# Changes to a minibinder against a Streptomyces ASCH domain protein

The target was an ASCH domain protein from Streptomyces.

Target sequence: MAVGTRWYLHTLTGRKDPHGVGVALLRSRDKAVSTGWEAVRKGDAASGGVVAAVVCNSERRVVWGCLFDFVQYDVVTTDLPADLVEVPDAGEAHTKWVSRWALFVNSEIKRRTARP

Starting binder, 89 residues: MTLEEGIEKIGFEFIKEYSTEKEKYYYNKEKDLYLRLTIYSENSYKISISDSLAILVNYDDEEALFSLFAGNMPIKTIYNILKDYLADQ

A model of the two together, with the target as the first chain:
């Protein structure tokens, strides 16, 4: 039987193909968020490490996200565009979602870096 | 460092009798937790953690306390996620 509500943490490594992806199941939203935040903070994004993370609920809807901000050199929370809020379960659809997430992350990092 | 070395560094002791080359089981005495490591390839792993060995042996990963699939992810990143999870247990 399920112990509690399921939270899924996605982490993204690398800014260019091939990207690395982690998908973790956790039992607490706060734990999933803190784990994601720490993964990006410690992830050495400048050297191809962890650049972003999102947490989604058991219905696979994103409820929290972050990325590494190269101007502040720190993690910042981010809102995802509407077409990324629903995360497919598995397979080709999930792979395509990860690719779209990676494109958004790279575009957002670029946008933030270009601004004074 | 290998992923197996990292798991042991965290405090998990290898359980030979349940393990194969691709599926390795560990027990952490301090935390009273079991860990299954599945090695799909050089760059693809799954880790599941439960307080019940039966959940891991029966592949009831949705009943696990924690699971992590990692594809093309640096071992250091996997280790840090695992270490951070276990620090709060």
């Amino acid at each position: 039987m399920a112990v509690g509500t399921r939270w899924y943490l996605h982490t993204l490594t690398g800014r260019k193909d091939p990207h690395g992806v982690g998908v973790a199941l956790l039992r607490s939203r706060d734990k999933a968020v803190s784990t994601g935040w720490e993964a990006v903070r410690k992830g050495d994004a400048a050297s191809g490490g962890v650049v972003a993370a999102v947490v989604c609920n058991s219905e696979r809807r994103v409820v929290w996200g972050c990325l590494f901000d190269f101007v502040q050199y720190d993690v910042v929370t981010t809102d995802l565009p509407a077409d990324l809020v629903e995360v497919p379960d598995a397979g080709e659809a999930h792979t395509k979602w990860v690719s779209r997430w990676a494109l958004f992350v790279n575009s957002e990092i670029k946008r933030r870096t270009a601004r004074p | 460092m290998t992923l197996e070395e990292g798991i042991e560094k965290i405090g998990f002791e290898f359980i030979k009798e349940y393990s194969t080359e691709k599926e390795k089981y560990y027990y952490n005495k301090e935390k009273d937790l079991y860990l299954r490591l599945t090695i799909y390839s050089e760059n693809s792993y799954k880790i599941s953690i439960s307080d019940s060995l039966a959940i891991l042996v029966n592949y009831d990963d949705e009943e696990a306390l924690f699971s992590l699939f990692a594809g093309n992810m640096p071992i250091k990143t996997i280790y840090n996620i695992l270490k951070d999870y276990l620090a709060d247990q």

All structures and binding outcomes here were predicted by computation, and none was measured.

## Thr77Ser

Binder Thr77, in helix 3, rested against target Val50. Owing to Thr77Ser, the complex was predicted to strengthen greatly, and this mutant became the parent, the design on which further changes were built.

Serine only grazed Val50, and binder Met73 traded contact with target Gly22 for Gly20. Removing a methyl group may have let this region settle more comfortably, though the contacts did not clearly explain so large a gain.

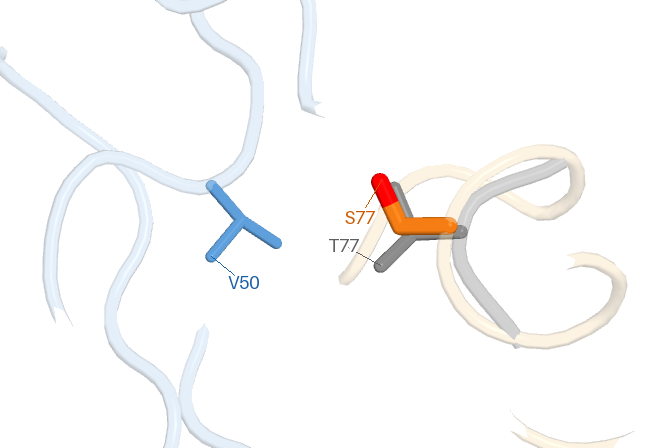
Thr77Ser is shown with the old side chain in gray, the new one in orange and target Val50 in blue. The close-ups each come from a single predicted structure, whose polar contacts are dashed; only those that persist from model to model count as bonds in the text.

## Phe69Leu

Binder Phe69, in strand 4, formed a backbone-to-backbone hydrogen bond with target Val23. Carrying Phe69Leu, the binder was about unchanged from the parent in predicted binding, and the change was not kept.

Leucine made the same bond. Strand pairing uses main-chain atoms, which probably made the aromatic ring dispensable.

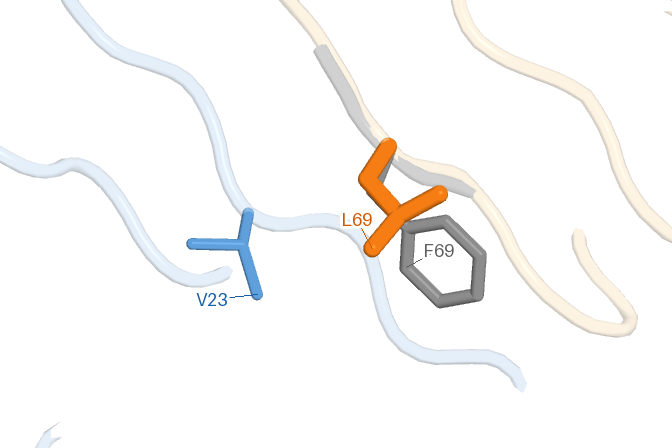
Phe69Leu is shown beside target Val23.

## Ala70Asp

Binder Ala70, in strand 4, lay in light contact with target Val21 and Gly22. When Ala70Asp was assessed, the binder was predicted to underperform the parent by a wide margin.

Aspartate made similarly faint contact, while binder Phe66 lost its packing against target Ala24, as did Leu68 against target Gly22. A charge beside the paired strands may have been costly to strip of water and disturbed their fit.

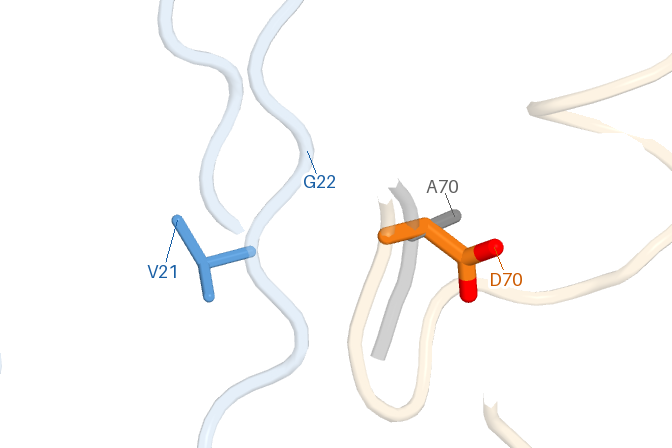
Ala70Asp is shown with target Val21 and Gly22.

## Ser67Leu

Binder Ser67, in strand 4, paired its backbone with that of target Leu25. Owing to Ser67Leu, the modelled complex weakened sharply relative to the parent.

Leucine kept the hydrogen bond and added packing against Leu25. However, binder Glu62 lost its links to target Arg6 and Arg27, and binder Leu68 drew away from target Gly22. The extra bulk probably gained a local contact at the expense of the overall seating.

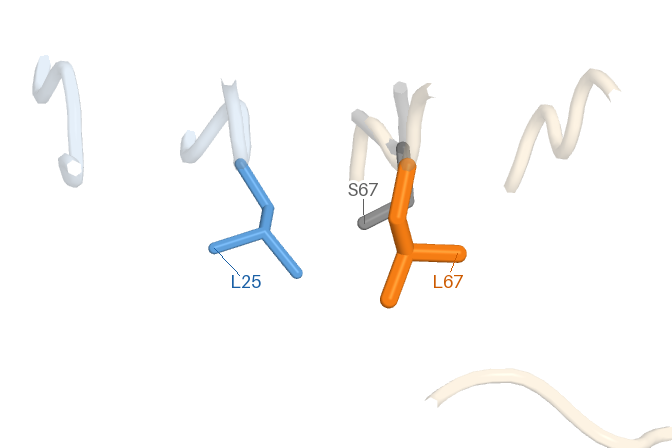
Ser67Leu is shown next to target Leu25.

## Leu65Glu

Binder Leu65, in strand 4, only brushed target Leu25, Leu26 and Arg27. Carrying Leu65Glu, the binder was impaired in predicted binding relative to the parent.

Glutamate stayed loosely near Leu25 and Arg27 without forming a salt bridge, and binder Glu62 exchanged its salt bridge to target Arg6 for a backbone hydrogen bond. Another negative charge close to the acidic Glu62 and Glu63 may have unsettled this end of the strand.

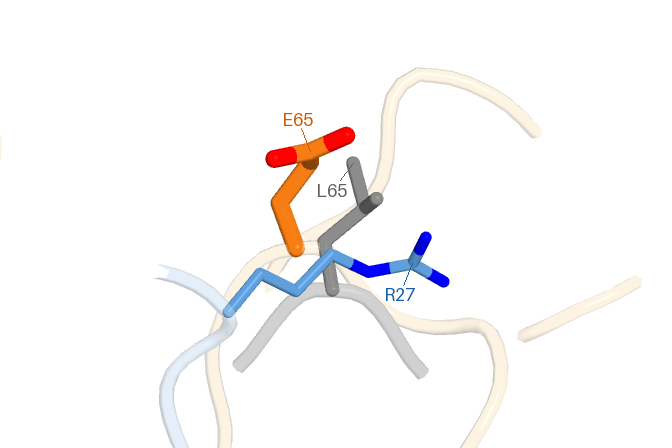
Leu65Glu is shown with target Arg27.

## Phe66Ile

Binder Phe66, in strand 4, lay against target Ala24 and Leu26. On assessment of Phe66Ile, the binder was predicted to fall far short of the parent.

Isoleucine touched the same residues, but binder Glu62 lost its salt bridge with target Arg6, and binder Asp88 its packing against target Lys31. A shorter, branched side chain probably could not cover this nonpolar patch as the flat ring had.

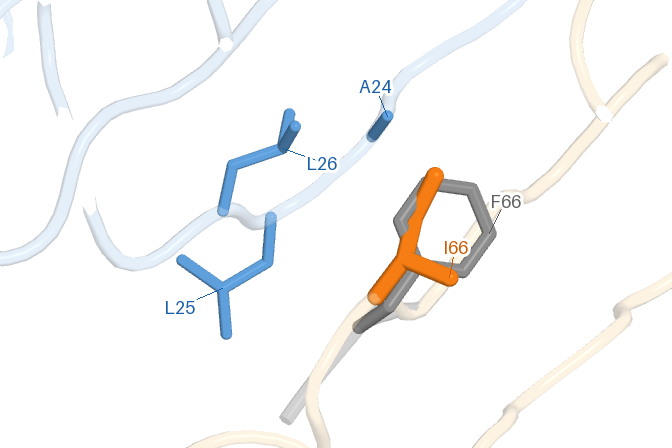
Phe66Ile is shown against target Ala24, Leu25 and Leu26.

## Glu63Arg

Binder Glu63, in the loop before strand 4, had only marginal contact with target Arg27 in the parent. With Glu63Arg, the complex was predicted to hold about as before, and the parent was retained.

Arginine was just as loosely associated with Arg27. Tolerance of a charge reversal suggested that this side chain contributed little.

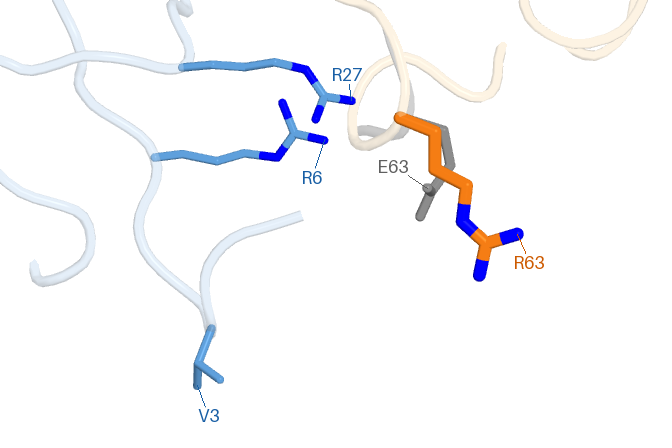
Glu63Arg is shown with target Val3, Arg6 and Arg27.

## Leu68Phe

Binder Leu68, in strand 4, sat over target Gly22 and Ala24. Carrying Leu68Phe, the binder was expected to bind less well than the parent.

The ring kept those contacts and also reached target Val23, so the contacts alone did not explain the decline. The space over these small target residues may have suited leucine's shape better than a rigid ring.

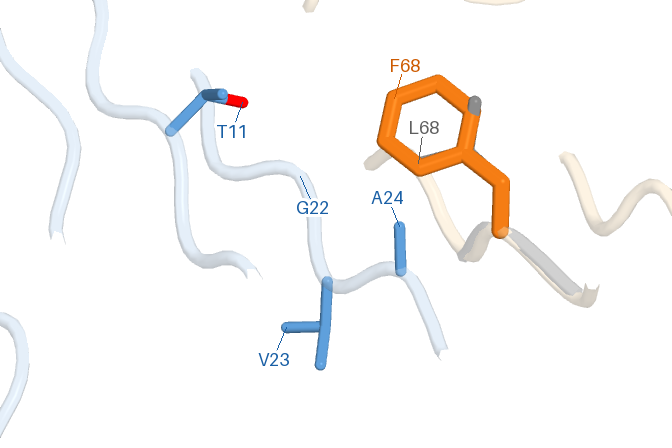
Leu68Phe is shown with target Thr11, Gly22, Val23 and Ala24.

## Met73Asn

Binder Met73, in the loop after strand 4, nestled against target Gly20 and Val21. When Met73Asn was assessed, the binder greatly underperformed the parent in the prediction.

Asparagine replaced that packing with a hydrogen bond to the Val21 backbone, and binder Phe66 lost its hold on target Ala24. A short polar group apparently could not make up for methionine's flexible, nonpolar surface.

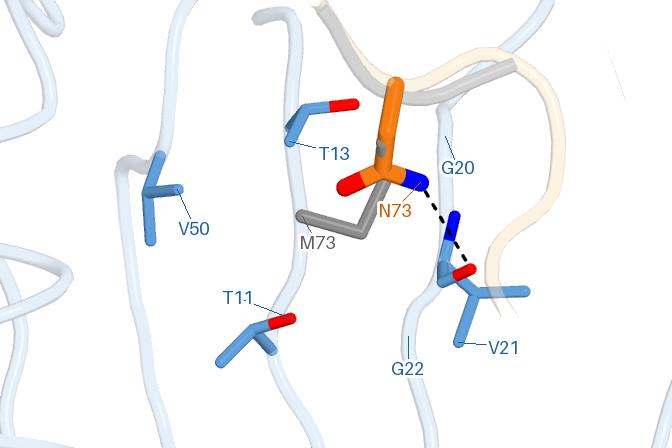
Met73Asn is shown among target Thr11, Thr13, Gly20, Val21, Gly22 and Val50.

## Asp84Ile

Binder Asp84, in helix 3, made a backbone hydrogen bond to target Lys31 and a salt bridge with Lys42, and lay near the target's like-charged Glu38. Owing to Asp84Ile, the complex was predicted to strengthen. This mutant, which also carried Thr77Ser, became the parent.

Isoleucine settled against Thr35, Glu38 and Ala39 on the target helix. Nonpolar packing and relief of charge repulsion probably outweighed the lost salt bridge. Elsewhere, binder Glu63 gained a backbone hydrogen bond and a salt bridge to target Arg27, and binder Met73 reached target Thr13.

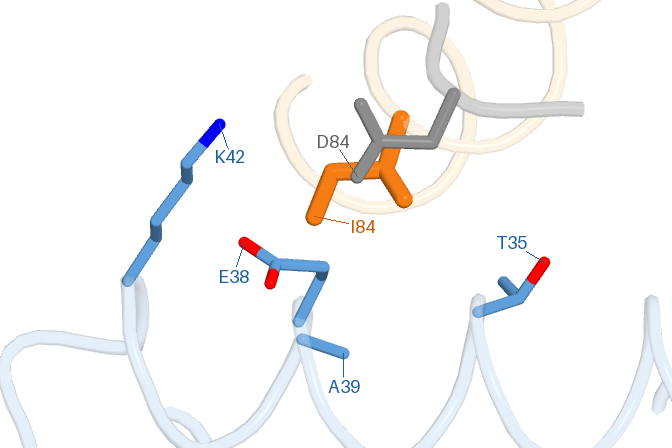
Asp84Ile is shown with target Thr35, Glu38, Ala39 and Lys42.

## Glu62Ser

Binder Glu62, in the loop before strand 4, made backbone hydrogen bonds to target Arg6 and Arg27. Carrying Glu62Ser, the binder was essentially level with the new parent in predicted binding, and the change was set aside.

Serine kept only the bond to Arg6. Neither the negative charge nor this residue's link to Arg27 seemed essential.

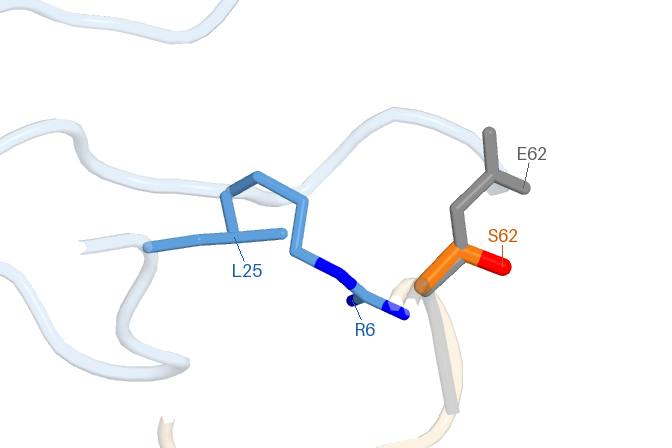
Glu62Ser is shown with target Arg6 and Leu25.

## Glu62Asp

The same binder glutamate, hydrogen bonded to target Arg6 and Arg27, was next shortened by one carbon. On assessment of Glu62Asp, the binder was predicted to perform like the parent, which stayed in place.

Aspartate lay against Arg6, formed a salt bridge with it and kept the backbone bond to Arg27, while binder Glu63 lost its salt bridge to Arg27. These ion pairs may have offset each other, or each been worth little.

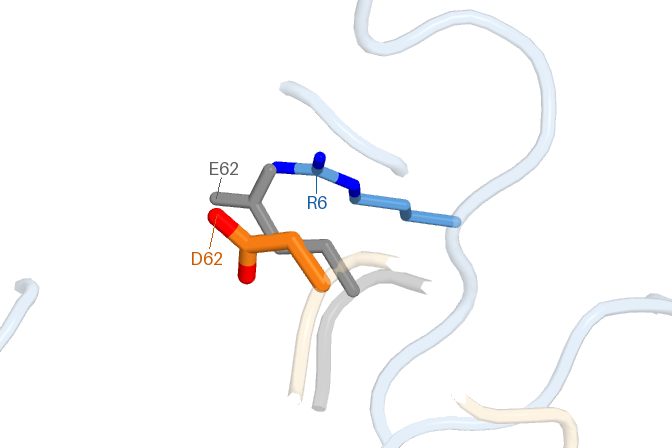
Glu62Asp is shown beside target Arg6.

## Phe69Glu

Binder Phe69 joined strand 4 to target Val23 through their backbones. With Phe69Glu, the modelled complex stayed about as stable as the parent's, and the change was not adopted.

Glutamate preserved the pairing, although binder Glu63 lost its bonds to target Arg27. Position 69 accepted an acid where position 70 had not, perhaps because neighbouring side chains on a strand point to opposite faces.

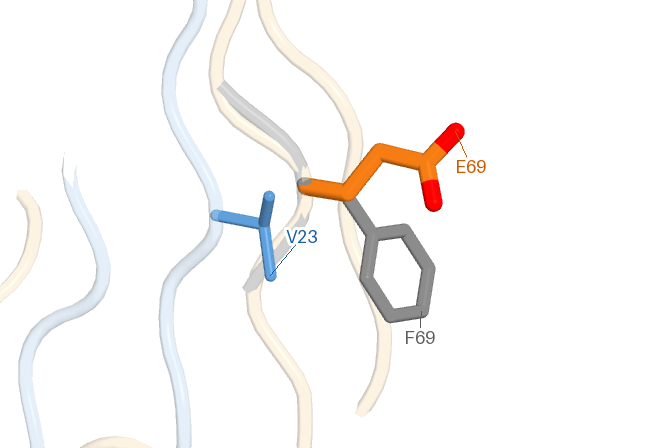
Phe69Glu is shown with target Val23.

## Met73Trp

In this parent, the binder's loop residue Met73 leaned on target Thr13, Gly20 and Val21. Carrying Met73Trp, the binder was severely impaired in predicted binding relative to the parent.

Tryptophan kept those contacts, extended to target Thr11 and Gly22, and hydrogen bonded to the backbone of Gly20 and Val21. Binder Glu63 lost its salt bridge to target Arg27, but other mutants had tolerated that. The contacts did not account for the result; possibly the large, rigid ring fitted only with strain where methionine could flex.

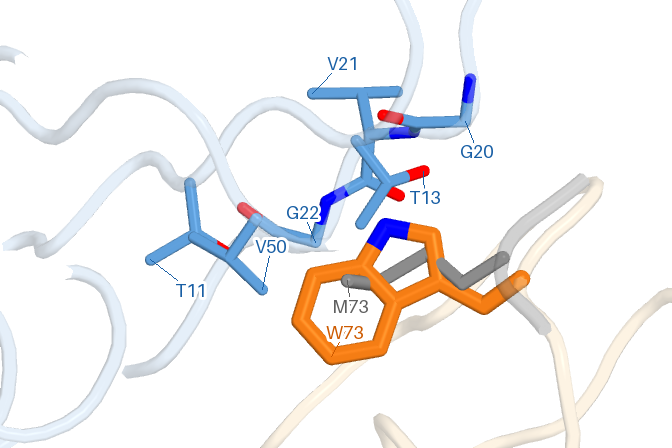
Met73Trp is shown among target Thr11, Thr13, Gly20, Val21, Gly22 and Val50.

## Leu65Tyr

Binder Leu65, in strand 4, skimmed target Leu25, Leu26 and Arg27. When Leu65Tyr was assessed, the binder was predicted to roughly match the parent, so leucine stayed.

Tyrosine made the same slight contacts. Set against the glutamate mutant, this suggested that the position had room for bulk but disfavored a negative charge.

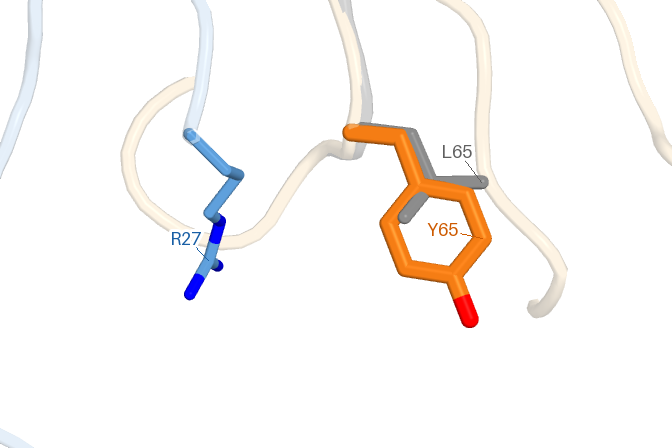
Leu65Tyr is shown near target Arg27.

## Phe69Val

Binder Phe69, the backbone partner of target Val23, was replaced with a small branched residue. With Phe69Val, the complex was predicted to hold much as before, and the parent was kept.

The hydrogen bond persisted. With leucine, glutamate and valine all tolerated, this position appeared to contribute mainly through its backbone.

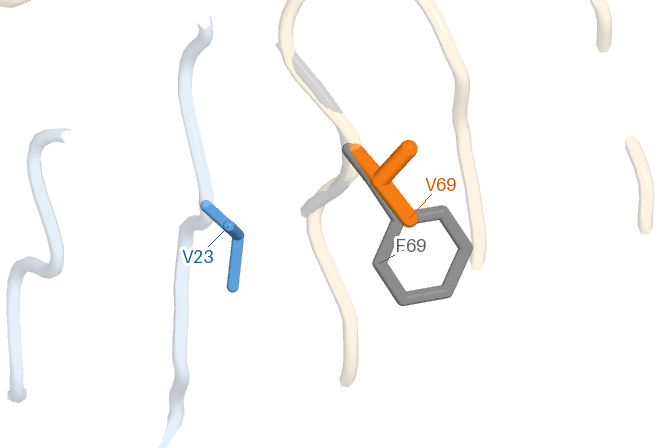
Phe69Val is shown next to target Val23.

## Tyr85Gln

Binder Tyr85, in helix 3, pressed against target Leu26 and Lys31 and made a backbone hydrogen bond to Lys31. Carrying Tyr85Gln, the binder had weaker computed binding than the parent.

Glutamine lost that bond and only grazed target Leu26, Lys31 and Thr35. The aromatic ring had probably offered a broad surface to the leucine and to lysine's hydrocarbon stem, which a slimmer polar side chain could not.

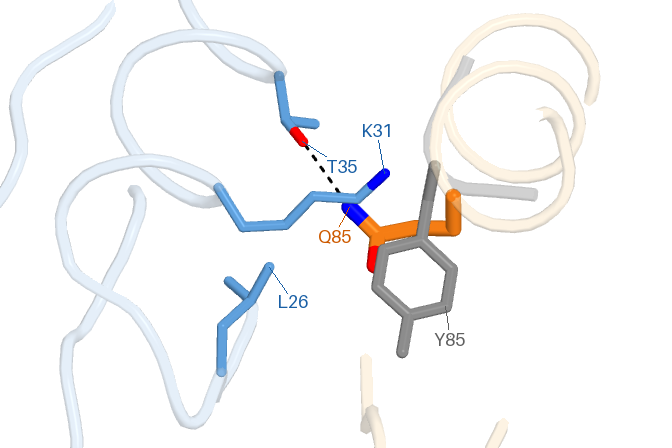
Tyr85Gln is shown with target Leu26, Lys31 and Thr35.

## Ala64Lys

Binder Ala64, in the loop before strand 4, made a backbone hydrogen bond to target Arg27. On assessment of Ala64Lys, the binder was expected to perform like the parent, and the change was not carried forward.

Lysine retained the bond, while binder Glu63 lost its salt bridge to Arg27. The main-chain contact presumably depended little on the side chain attached.

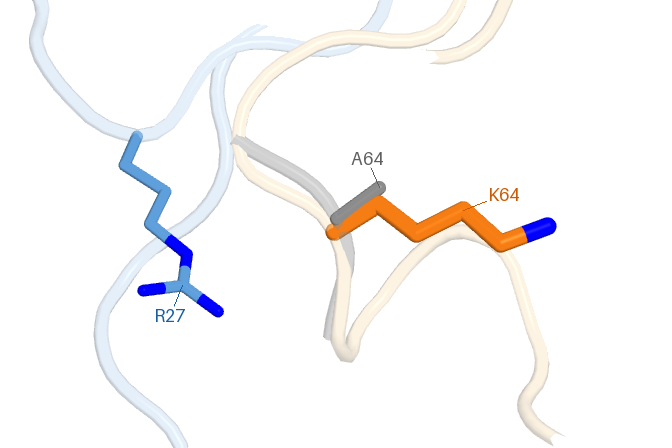
Ala64Lys is shown beside target Arg27.

## Glu63Gln

The binder's loop residue Glu63 held target Arg27 through a backbone hydrogen bond and a salt bridge. With Glu63Gln, the predicted complex remained about as strong as before, and the parent stood.

Glutamine kept the hydrogen bond, gave up the salt bridge and touched target Met1. As with arginine here, the charge seemed to matter little.

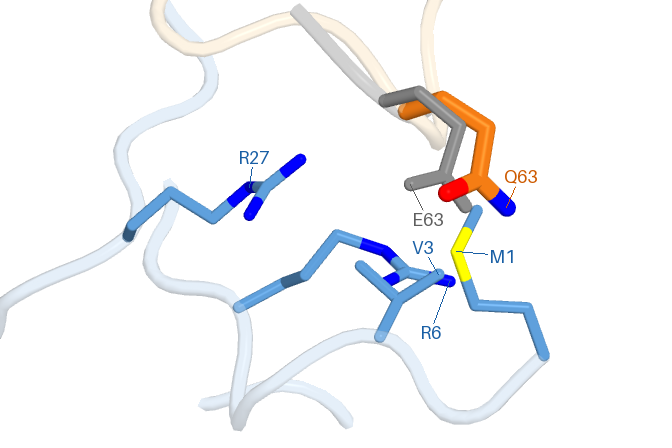
Glu63Gln is shown with target Met1, Val3, Arg6 and Arg27.

## Thr77Ser with Asp84Ile

The best design carried Thr77Ser and Asp84Ile. It was predicted to bind far better than the starting binder, and its interface was modelled with confidence.

Final sequence: MTLEEGIEKIGFEFIKEYSTEKEKYYYNKEKDLYLRLTIYSENSYKISISDSLAILVNYDDEEALFSLFAGNMPIKSIYNILKIYLADQ

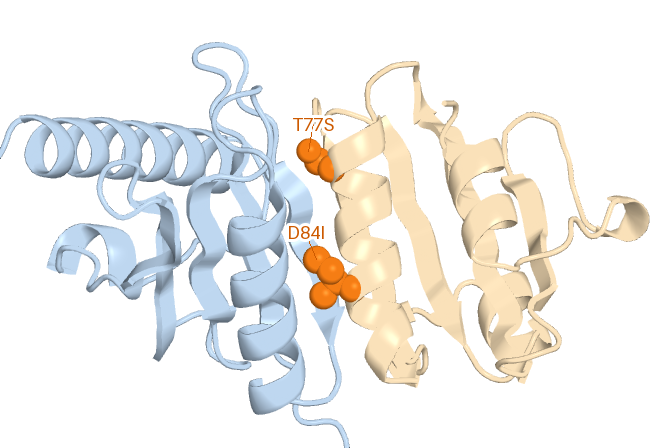
The whole final complex is shown with the target in pale blue, the binder in pale orange and the changed side chains, Ser77 and Ile84, as orange spheres.

## What the predictions favored against this target

The predictions favored a binder strand paired with the target's, joining the backbones of binder Ser67, Phe69 and Gly71 to target Leu25, Val23 and Val21. Along that strand, they preferred an aromatic ring at binder position 66 over target Ala24 and Leu26, a small residue at 67, leucine at 68 and a small uncharged residue at 70. In the following loop, flexible, nonpolar Met73 suited target Thr13, Gly20 and Val21 far better than a short polar or large aromatic replacement.

On binder helix 3, they favored serine over threonine at 77 near target Val50, a nonpolar side chain at 84 against target Thr35, Glu38 and Ala39, and tyrosine at 85 against target Leu26 and Lys31.

Binder positions 62, 63, 64 and 69 tolerated every change tried, and rearranging charges near target Arg6 and Arg27 brought no predicted gain. The changes to avoid were acids at binder positions 65 and 70, added bulk at 67, 68 and 73, a short polar residue at 73, and loss of the rings at 66 and 85. The bulkier residues at 67, 68 and 73 each touched more of the target yet lowered predicted binding, so fit appeared to matter more than added contact.